Q: The target is a thioesterase domain-containing protein from Eubacteriales.

Target sequence: MDKAQEEKLEQGRRRLSKDAFARLLGIEITGMRPGYASAVMKVTPDLLNGAGVTHGSAVFALADLVFAAASNSHGITALALNVNINFIKATTVGAVLTAVAHEDNLTRKTGIYRLEVRDENGDLVAVAQGLAYRRNH

Starting nanobody, numbered sequentially along its chain: QVQLQESGGGLVQPGGSLRLSCAASGFTLSDYYLSWVRQAPGEGREWVSTILARSGKTYYADSVKGRFTIARDNVKNTLYLLMDSLKSDDTAVYYCARISLDIPPKFYWGQGTQVTVSS

This is the structural model for those sequences.
């Protein structure tokens, strides 16, 4: 990876580290490279619904963060157009969720990403597809 | 068949203590996430505490942390909630729950036991 690419990735990491919503949820980026990102989130009591199950919105927020990181890893602002998510397994407090984003396709104007969330045992918690619009000039 | 039966509720003065029991049948407690959830009159259900499958790690809502203790006895197949320093805000029906993390998630609930904290 050349120096210009590293600078663009480092700028993205700094921007994401300032994300107040990610900080509120306790999401930490664990990897980021062109078209790829990974992150981890520990399920705290604040992320549970009244029945003691992780809010689907918290799981979605984790998937969305790696989607944003991966889609914005190329030095071009990318905005989410669509995310379709399927929840595969429920989780509860104490779970450690890891998300990854993989770039499936990239064009001048669009990017398509596969998003997966897994628990600490490697079990699939959610799977999603994200479509990004790339704002190049 | 999965069954959960709560007991041990009652009337207690502020500052008092109670121990709730949840007798389980039809499954092994250590294989599942187990929770206490409570519901005050006219309110939605509020998560109180969870003990994790296998590891037995415990978690508490901020409102009860330091005052309540969740525990399980795998020999008796019974879940407990030890409640100390009770406050009027703790007045509620308390439910024992098994959370099956299937798709969709399934909840097995007991009938509940009333806890009333009143001076």
């Amino acid at each position: 990876m050349d120096k210009a690419q590293e600078e663009k990735l480092e700028q993205g990491r700094r921007r994401l580290s300032k994300d107040a919503f990610a900080r509120l949820l306790g999401i930490e980026i664990t990897g980021m490279r062109p078209g790829y990102a990974s992150a981890v989130m520990k399920v705290t009591p604040d992320l549970l619904n009244g029945a003691g199950v992780t809010h689907g919105s918290a799981v979605f927020a984790l998937a969305d963060l790696v989607f944003a990181a991966a889609s914005n890893s190329h030095g071009i602002t990318a905005l989410a157009l669509n995310v379709n998510i399927n929840f595969i397994k429920a989780t509860t407090v104490g779970a450690v969720l890891t998300a990854v984003a993989h770039e499936d396709n990239l064009t001048r104007k669009t990017g398509i990403y596969r998003l997966e969330v897994r628990d600490e045992n490697g079990d699939l918690v959610a799977v999603a597809q994200g479509l990004a619009y790339r704002r190049n000039h | 068949q999965v069954q959960l039966q709560e007991s041990g509720g009652g009337l207690v003065q502020p500052g008092g203590s109670l121990r709730l029991s949840c007798a389980a049948s039809g499954f092994t407690l250590s294989d599942y996430y187990l929770s206490w959830v409570r519901q005050a009159p006219g309110e939605g259900r509020e998560w109180v505490s969870t003990i994790l499958a296998r590891s037995g790690k415990t978690y508490y809502a901020d409102s009860v942390k330091g005052r309540f203790t969740i525990a399980r006895d795998n020999v008796k197949n019974t879940l407990y909630l030890l409640m100390d320093s009770l406050k009027s805000d703790d007045t509620a029906v308390y439910y024992c729950a098994r959370i099956s993390l299937d798709i969709p998630p399934k909840f097995y609930w007991g009938q509940g036991t009333q806890v009333t904290v009143s001076s």

All structures and binding effects here are predicted by computation, not measured in a laboratory.

In round 1, would you expect I103D+F107W to loosen this binder's hold on the target?

A: Yes, it is predicted to loosen. In the starting design, our first baseline, these CDR3 residues make hydrophobic contacts: I103 with target I88, and F107 with target V53. The variant has no reliable bound structure. A charge beside a nonpolar side chain or an oversized ring could be responsible, but the pair leaves that unresolved.

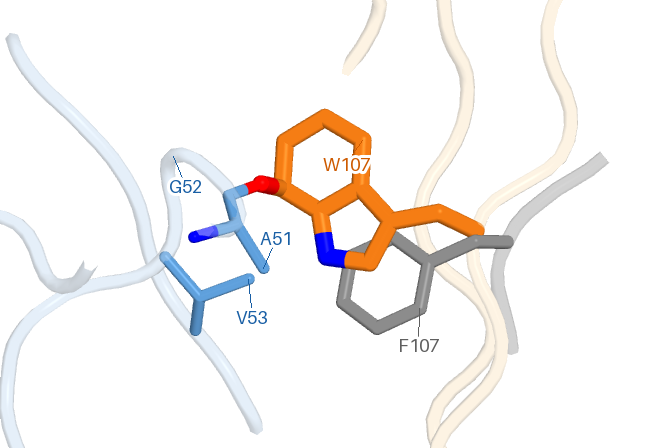
F107W near target A51, G52 and V53, with the old side chain in gray, the new one in orange and target residues in blue. Only one of the repeated predictions is pictured each time, with dashes for its possible hydrogen bonds; some don't hold up in repeat predictions, and the text doesn't count them.

Q: Would the I99Y variant bind the target better or worse than the baseline?

A: Worse, according to the prediction. Binder I99, in CDR3, rests against target V53, and with tyrosine there the nanobody cannot be placed with confidence. The space may suit a compact aliphatic side chain better than a long aromatic one with a polar tip.

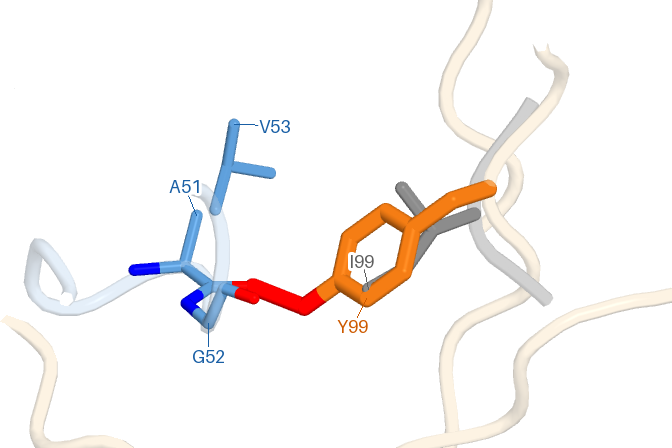
I99Y beside target A51, G52 and V53.

Q: Is I99L+L101R deleterious to binding?

A: Yes, it is predicted to be deleterious. In the baseline, binder I99 meets target V53, while binder L101 lies along target K89, A90 and T91. The new contacts are uncertain. Arginine might be repelled by target K89, or leucine's different branching might fit poorly at position 99.

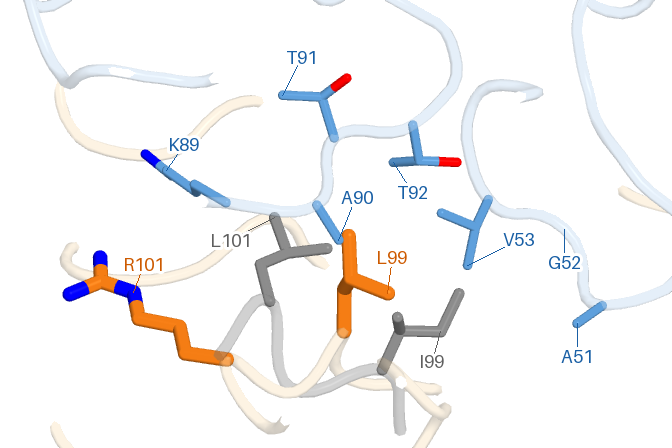
I99L+L101R with target A51 to V53 and K89 to T92.

Q: In round 4, is the effect of L52R on affinity positive, negative, or null?

A: The computed effect is positive. Leucine at this CDR2 position only grazes target T92 and V93, whereas arginine reaches target E120 and forms a salt bridge. A long, positively charged side chain appears to exploit an acidic partner that leucine cannot use. L52R becomes part of the baseline.

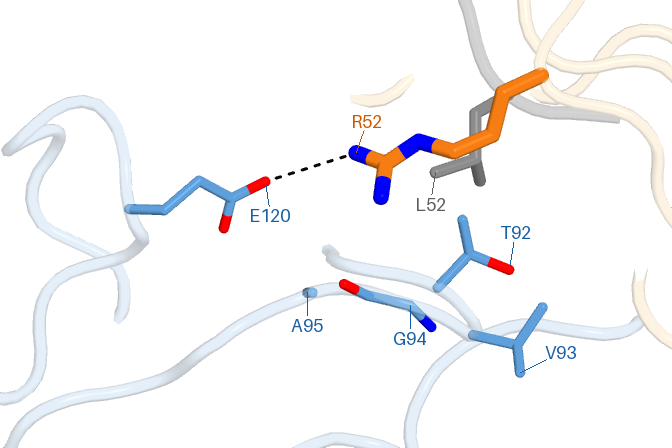
L52R with target T92 to A95 and E120.

Q: Does the R52K+L101E+F107M variant retain less affinity than that baseline?

A: No, it is predicted to hold more. Binder K52 trades the salt bridge for a hydrogen bond to the backbone of target G94. Binder E101 gives up leucine's contact with target K89 and finds no steady partner, while M107 sits against target V53 as phenylalanine does.

Meanwhile binder Y33, in CDR1, now leans on target G94 and hydrogen-bonds to its backbone and to target E120. These additions may outweigh the lost salt bridge, though no single mutation can take the credit. All three carry forward.

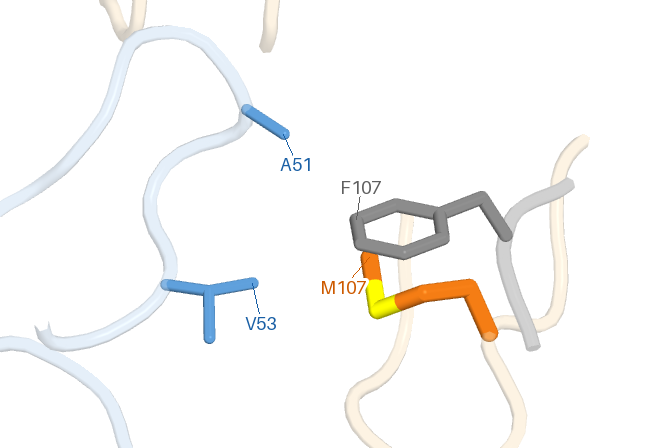
F107M next to target A51 and V53.

Q: Is binding impaired by E101Y?

A: Yes, modelled binding is impaired. Tyrosine settles against target K89, where glutamate has no lasting contact, so the contacts alone do not explain the loss. Perhaps glutamate offers a looser electrostatic attraction to that lysine, or is simply more comfortable in water. The binder keeps E101.

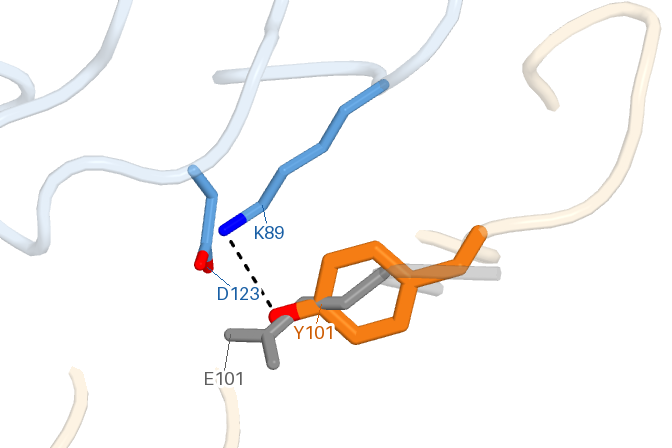
E101Y near target K89 and D123.

Q: Would you expect Y33R+I103T to loosen the binder's hold?

A: Yes, the predicted hold loosens greatly. Binder Y33 touches target T92 and G94 and supplies two hydrogen bonds, and binder I103 covers target I88. No dependable arrangement emerges for the variant. Removing the aromatic ring while making position 103 smaller and more polar plausibly disturbs both patches.

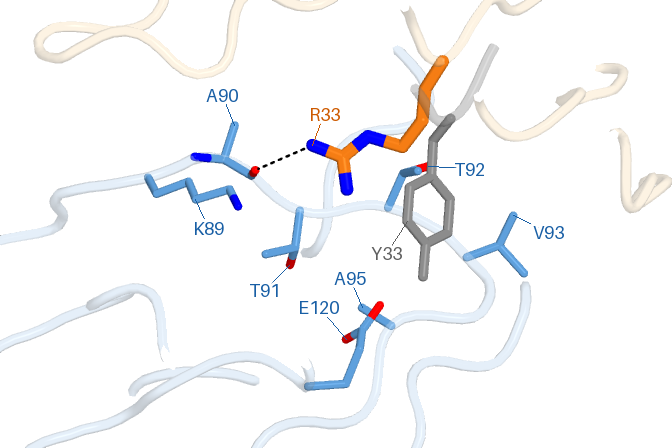
Y33R with target K89 to V93, A95 and E120.

Q: In round 8, would K52V+E101L bind better or worse than the baseline?

A: Far worse, by prediction, and the bound geometry is uncertain. Valine's side chain cannot reproduce the hydrogen bond from binder K52 to the backbone of target G94. Binder E101 has no steady contact to lose, and leucine occupies that position in earlier baselines. That casts suspicion on K52V without isolating it.

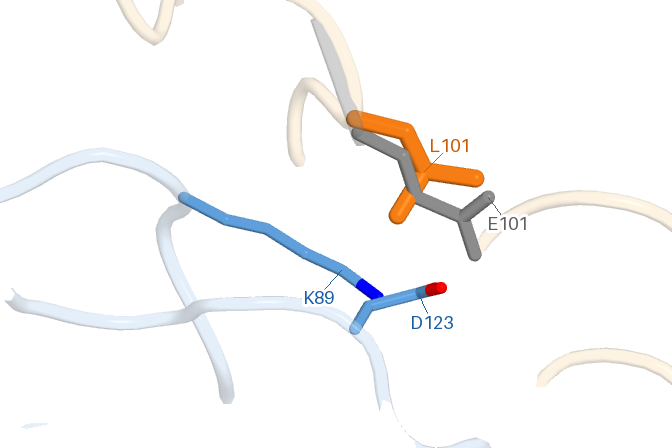
E101L near target K89 and D123.

Q: Is Y33S+K52R deleterious to binding?

A: No, it is predicted to be advantageous. Binder S33 merely brushes target T92, giving up tyrosine's hydrogen bonds. However, binder R52 restores the salt bridge to target E120, lies against G94 and hydrogen-bonds to the backbone of V93 in place of lysine's bond to G94. Elsewhere, binder I99 gains contact with target V53, and binder W47 loses contact with target V93.

Tyrosine and arginine engage the same target patch, so shrinking one may make room for the other. Both mutations enter the baseline.

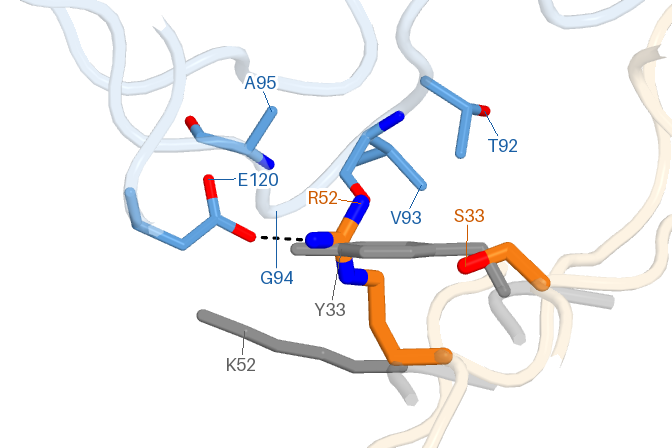
Y33S+K52R with target T92 to A95 and E120.

Q: Is the effect of R54K on affinity positive, negative, or null?

A: About null in the prediction. Neither arginine nor lysine at this CDR2 position makes a persistent contact with the target, and the swap preserves the charge, which probably explains why so little changes. The baseline keeps R54.

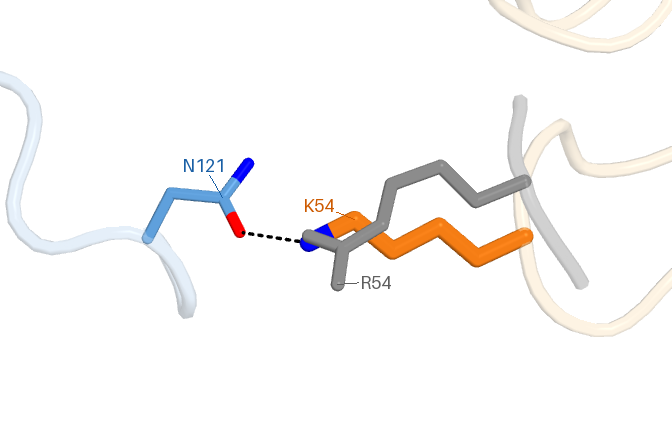
R54K with target N121.

Q: Does the R52Q variant retain less affinity than the baseline?

A: Yes, it is expected to retain less. Glutamine still touches target G94 and makes a backbone hydrogen bond, now to target G94 instead of V93. Being neutral, it cannot keep the salt bridge with target E120. Together with round 4, this suggests that arginine's charge and reach supply something that hydrogen bonding alone does not.

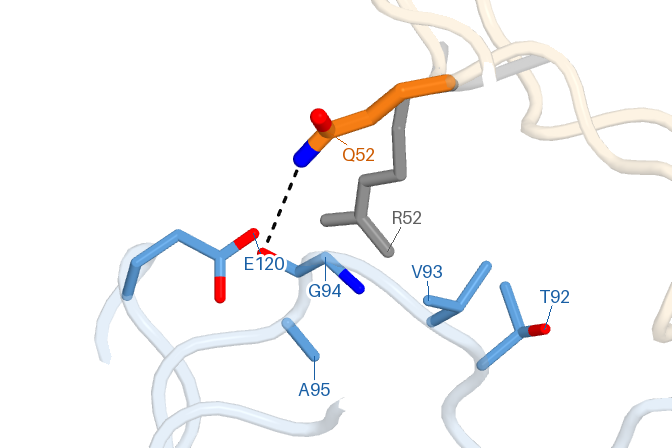
R52Q with target T92 to A95 and E120.

Q: In round 12, is binding impaired by S35R+R52L?

A: Yes, predicted binding is severely impaired, with no trustworthy placement of the binder. Leucine can make neither arginine's salt bridge to target E120 nor its hydrogen bond to target V93. Binder S35, in CDR1, only skims target T92, and a bulky arginine there may add crowding.

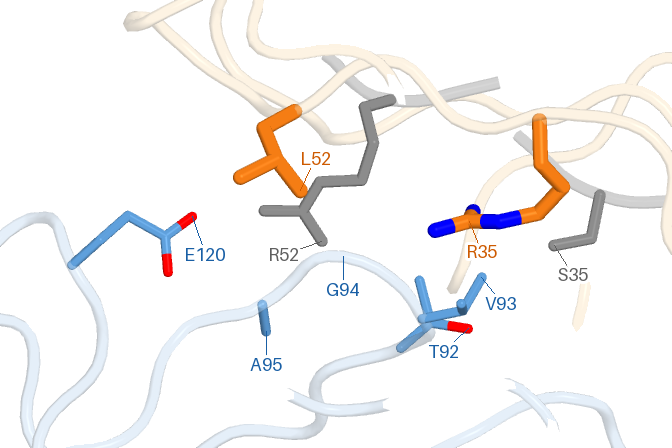
S35R+R52L with target T92 to A95 and E120.

Q: Would you expect S35K+R54L+I99L to loosen the hold on the target?

A: Yes, the computed hold is much looser. Binder S35 and R54 make little or no contact, but I99 nestles among target V53, A90, T91 and T92. The variant's contacts cannot be assigned reliably. Reshaping that central side chain, or putting a long charged one at position 35, could spoil the fit.

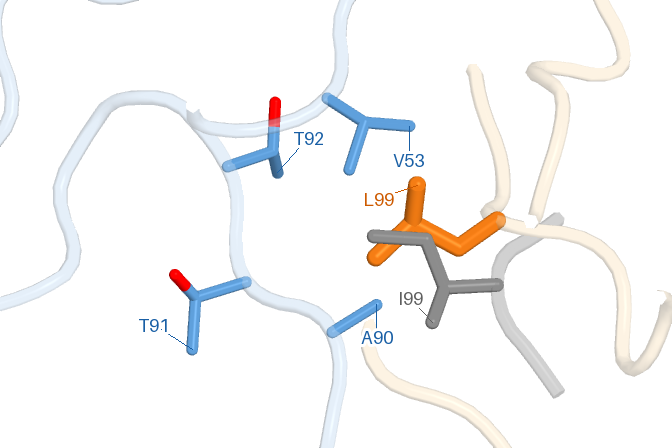
I99L among target V53, A90, T91 and T92.

Q: Would the S33F+S35T+P105E variant bind better or worse than the baseline?

A: Much worse in the prediction, which offers no convincing complex. Both binder serines sit at the edge of target T92, while P105, in CDR3, fits against target I88, K89 and A90. Glutamate removes a ring that may both fill this surface and stiffen the loop. The larger side chains at 33 and 35 could also contribute.

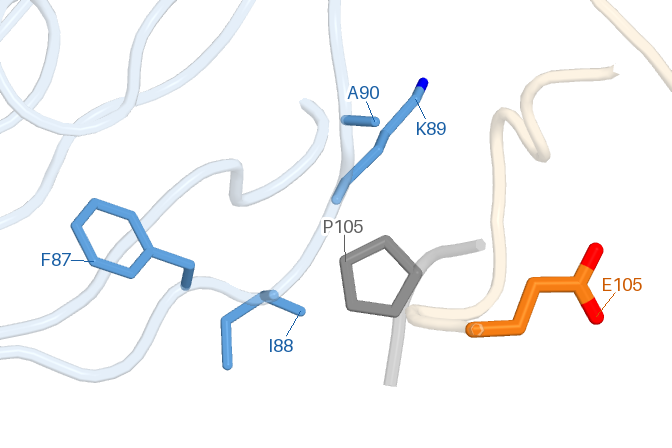
P105E beside target F87 to A90.

Q: Is R54A+I99P+I103L deleterious to binding?

A: Yes, it is predicted to be strongly deleterious. Binder P99 scarcely reaches target A90, losing isoleucine's broad contact with target V53 and A90 to T92. Position 54 remains without a steady partner.

There are gains: binder L103 meets target I88 more fully, binder R52 hydrogen-bonds to the backbone of target T92, and binder P105 reaches target F87. They apparently fail to compensate. Lost packing at 99 is the likeliest cause, though it is not tested alone.

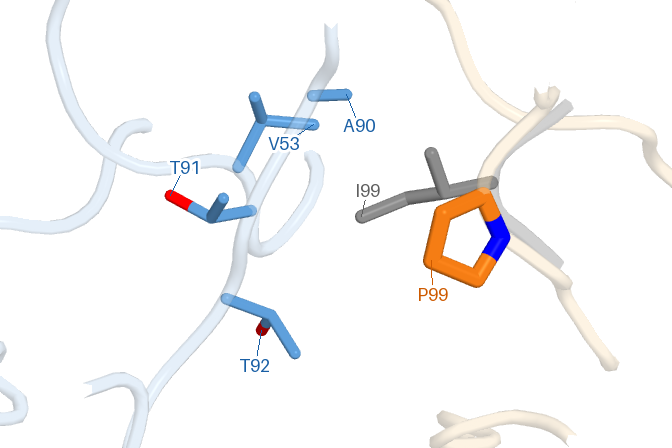
I99P among target V53, A90, T91 and T92.

Q: In round 16, is the effect of T50V on affinity positive, negative, or null?

A: The predicted effect is sharply negative. Threonine and valine at this CDR2 position both rest on target V93, so the contacts do not account for it. The two are nearly the same size, which suggests that threonine's hydroxyl matters, perhaps by supporting the binder's local structure.

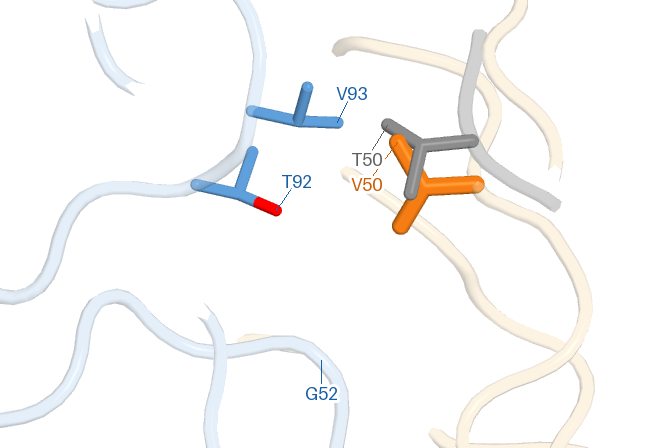
T50V near target G52, T92 and V93.

Q: Does the Y59D+I99V+I103L variant retain less affinity than the baseline?

A: Yes, far less by prediction, and its position on the target is unclear. Binder Y59, in CDR2, covers target V93 and G94, a surface that a short, charged aspartate seems ill suited to. Valine also trims the well-surrounded binder I99, while I103 has only a glancing contact with target I88. Their separate costs are unknown.

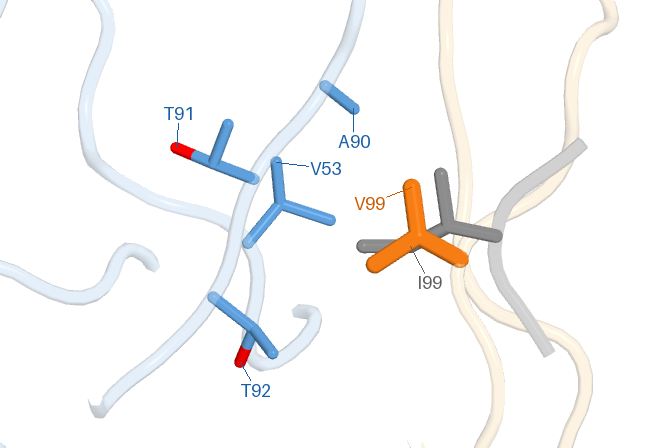
I99V among target V53, A90, T91 and T92.

Q: Is binding impaired by T50V+Y59I?

A: Yes, modelled binding is heavily impaired, leaving no reliable view of the new contacts. In the baseline both residues meet target V93, and binder Y59 extends over target G94. Isoleucine may cover that surface less well, but T50V is already very costly alone, so this round says little about Y59I.

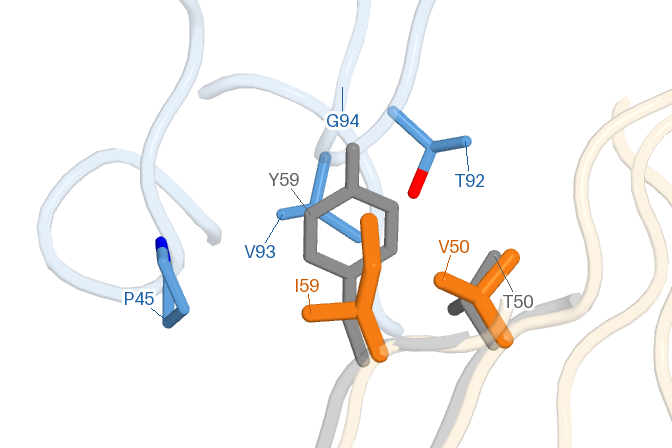
T50V+Y59I with target P45, T92, V93 and G94.

Q: Which design comes out best overall?

A: The round 9 design, which carries Y33S+L52R+L101E+F107M relative to the start. It is predicted to bind far better than the starting nanobody, with moderate confidence in the modelled interface.

Its sequence: QVQLQESGGGLVQPGGSLRLSCAASGFTLSDYSLSWVRQAPGEGREWVSTIRARSGKTYYADSVKGRFTIARDNVKNTLYLLMDSLKSDDTAVYYCARISEDIPPKMYWGQGTQVTVSS

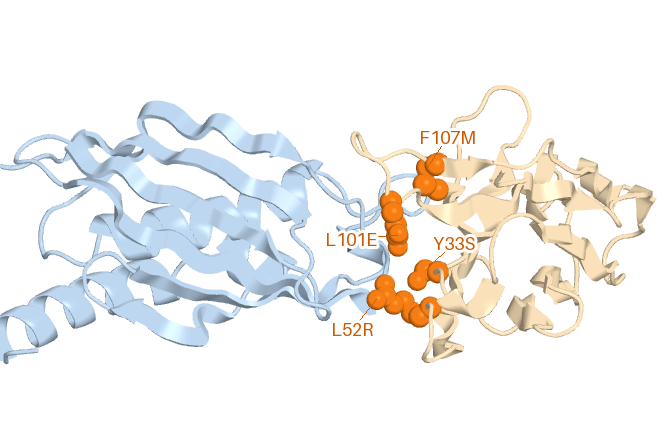
The whole final complex, with the target in pale blue, the binder in pale orange and the side chains that differ from the start as orange spheres.

Q: What does this target want from a binder?

A: The predictions favor arginine at binder position 52, pairing with target E120 and hydrogen-bonding to the nearby backbone, in company with a small serine at 33. They also favor close nonpolar packing from CDR3: isoleucine at 99 against target V53 and A90 to T92, proline at 105 against target I88 to A90, and methionine at 107 against target V53. Binder T50 and Y59 cover target V93. Single mutations support the choices at 50, 52 and 99, and glutamate over tyrosine at 101, while the others rest on combined changes.

The framework supplies further contacts that no round tests. Binder V37 and W109 meet target A51, and binder W47 lies against target P45, L48 and G52, with a backbone hydrogen bond to target G50.

The predictions disfavor neutral replacements for binder R52, valine at 50 and tyrosine at 99 or 101. Less directly, they argue against other reshaping of 99 and against long, positively charged side chains at 35.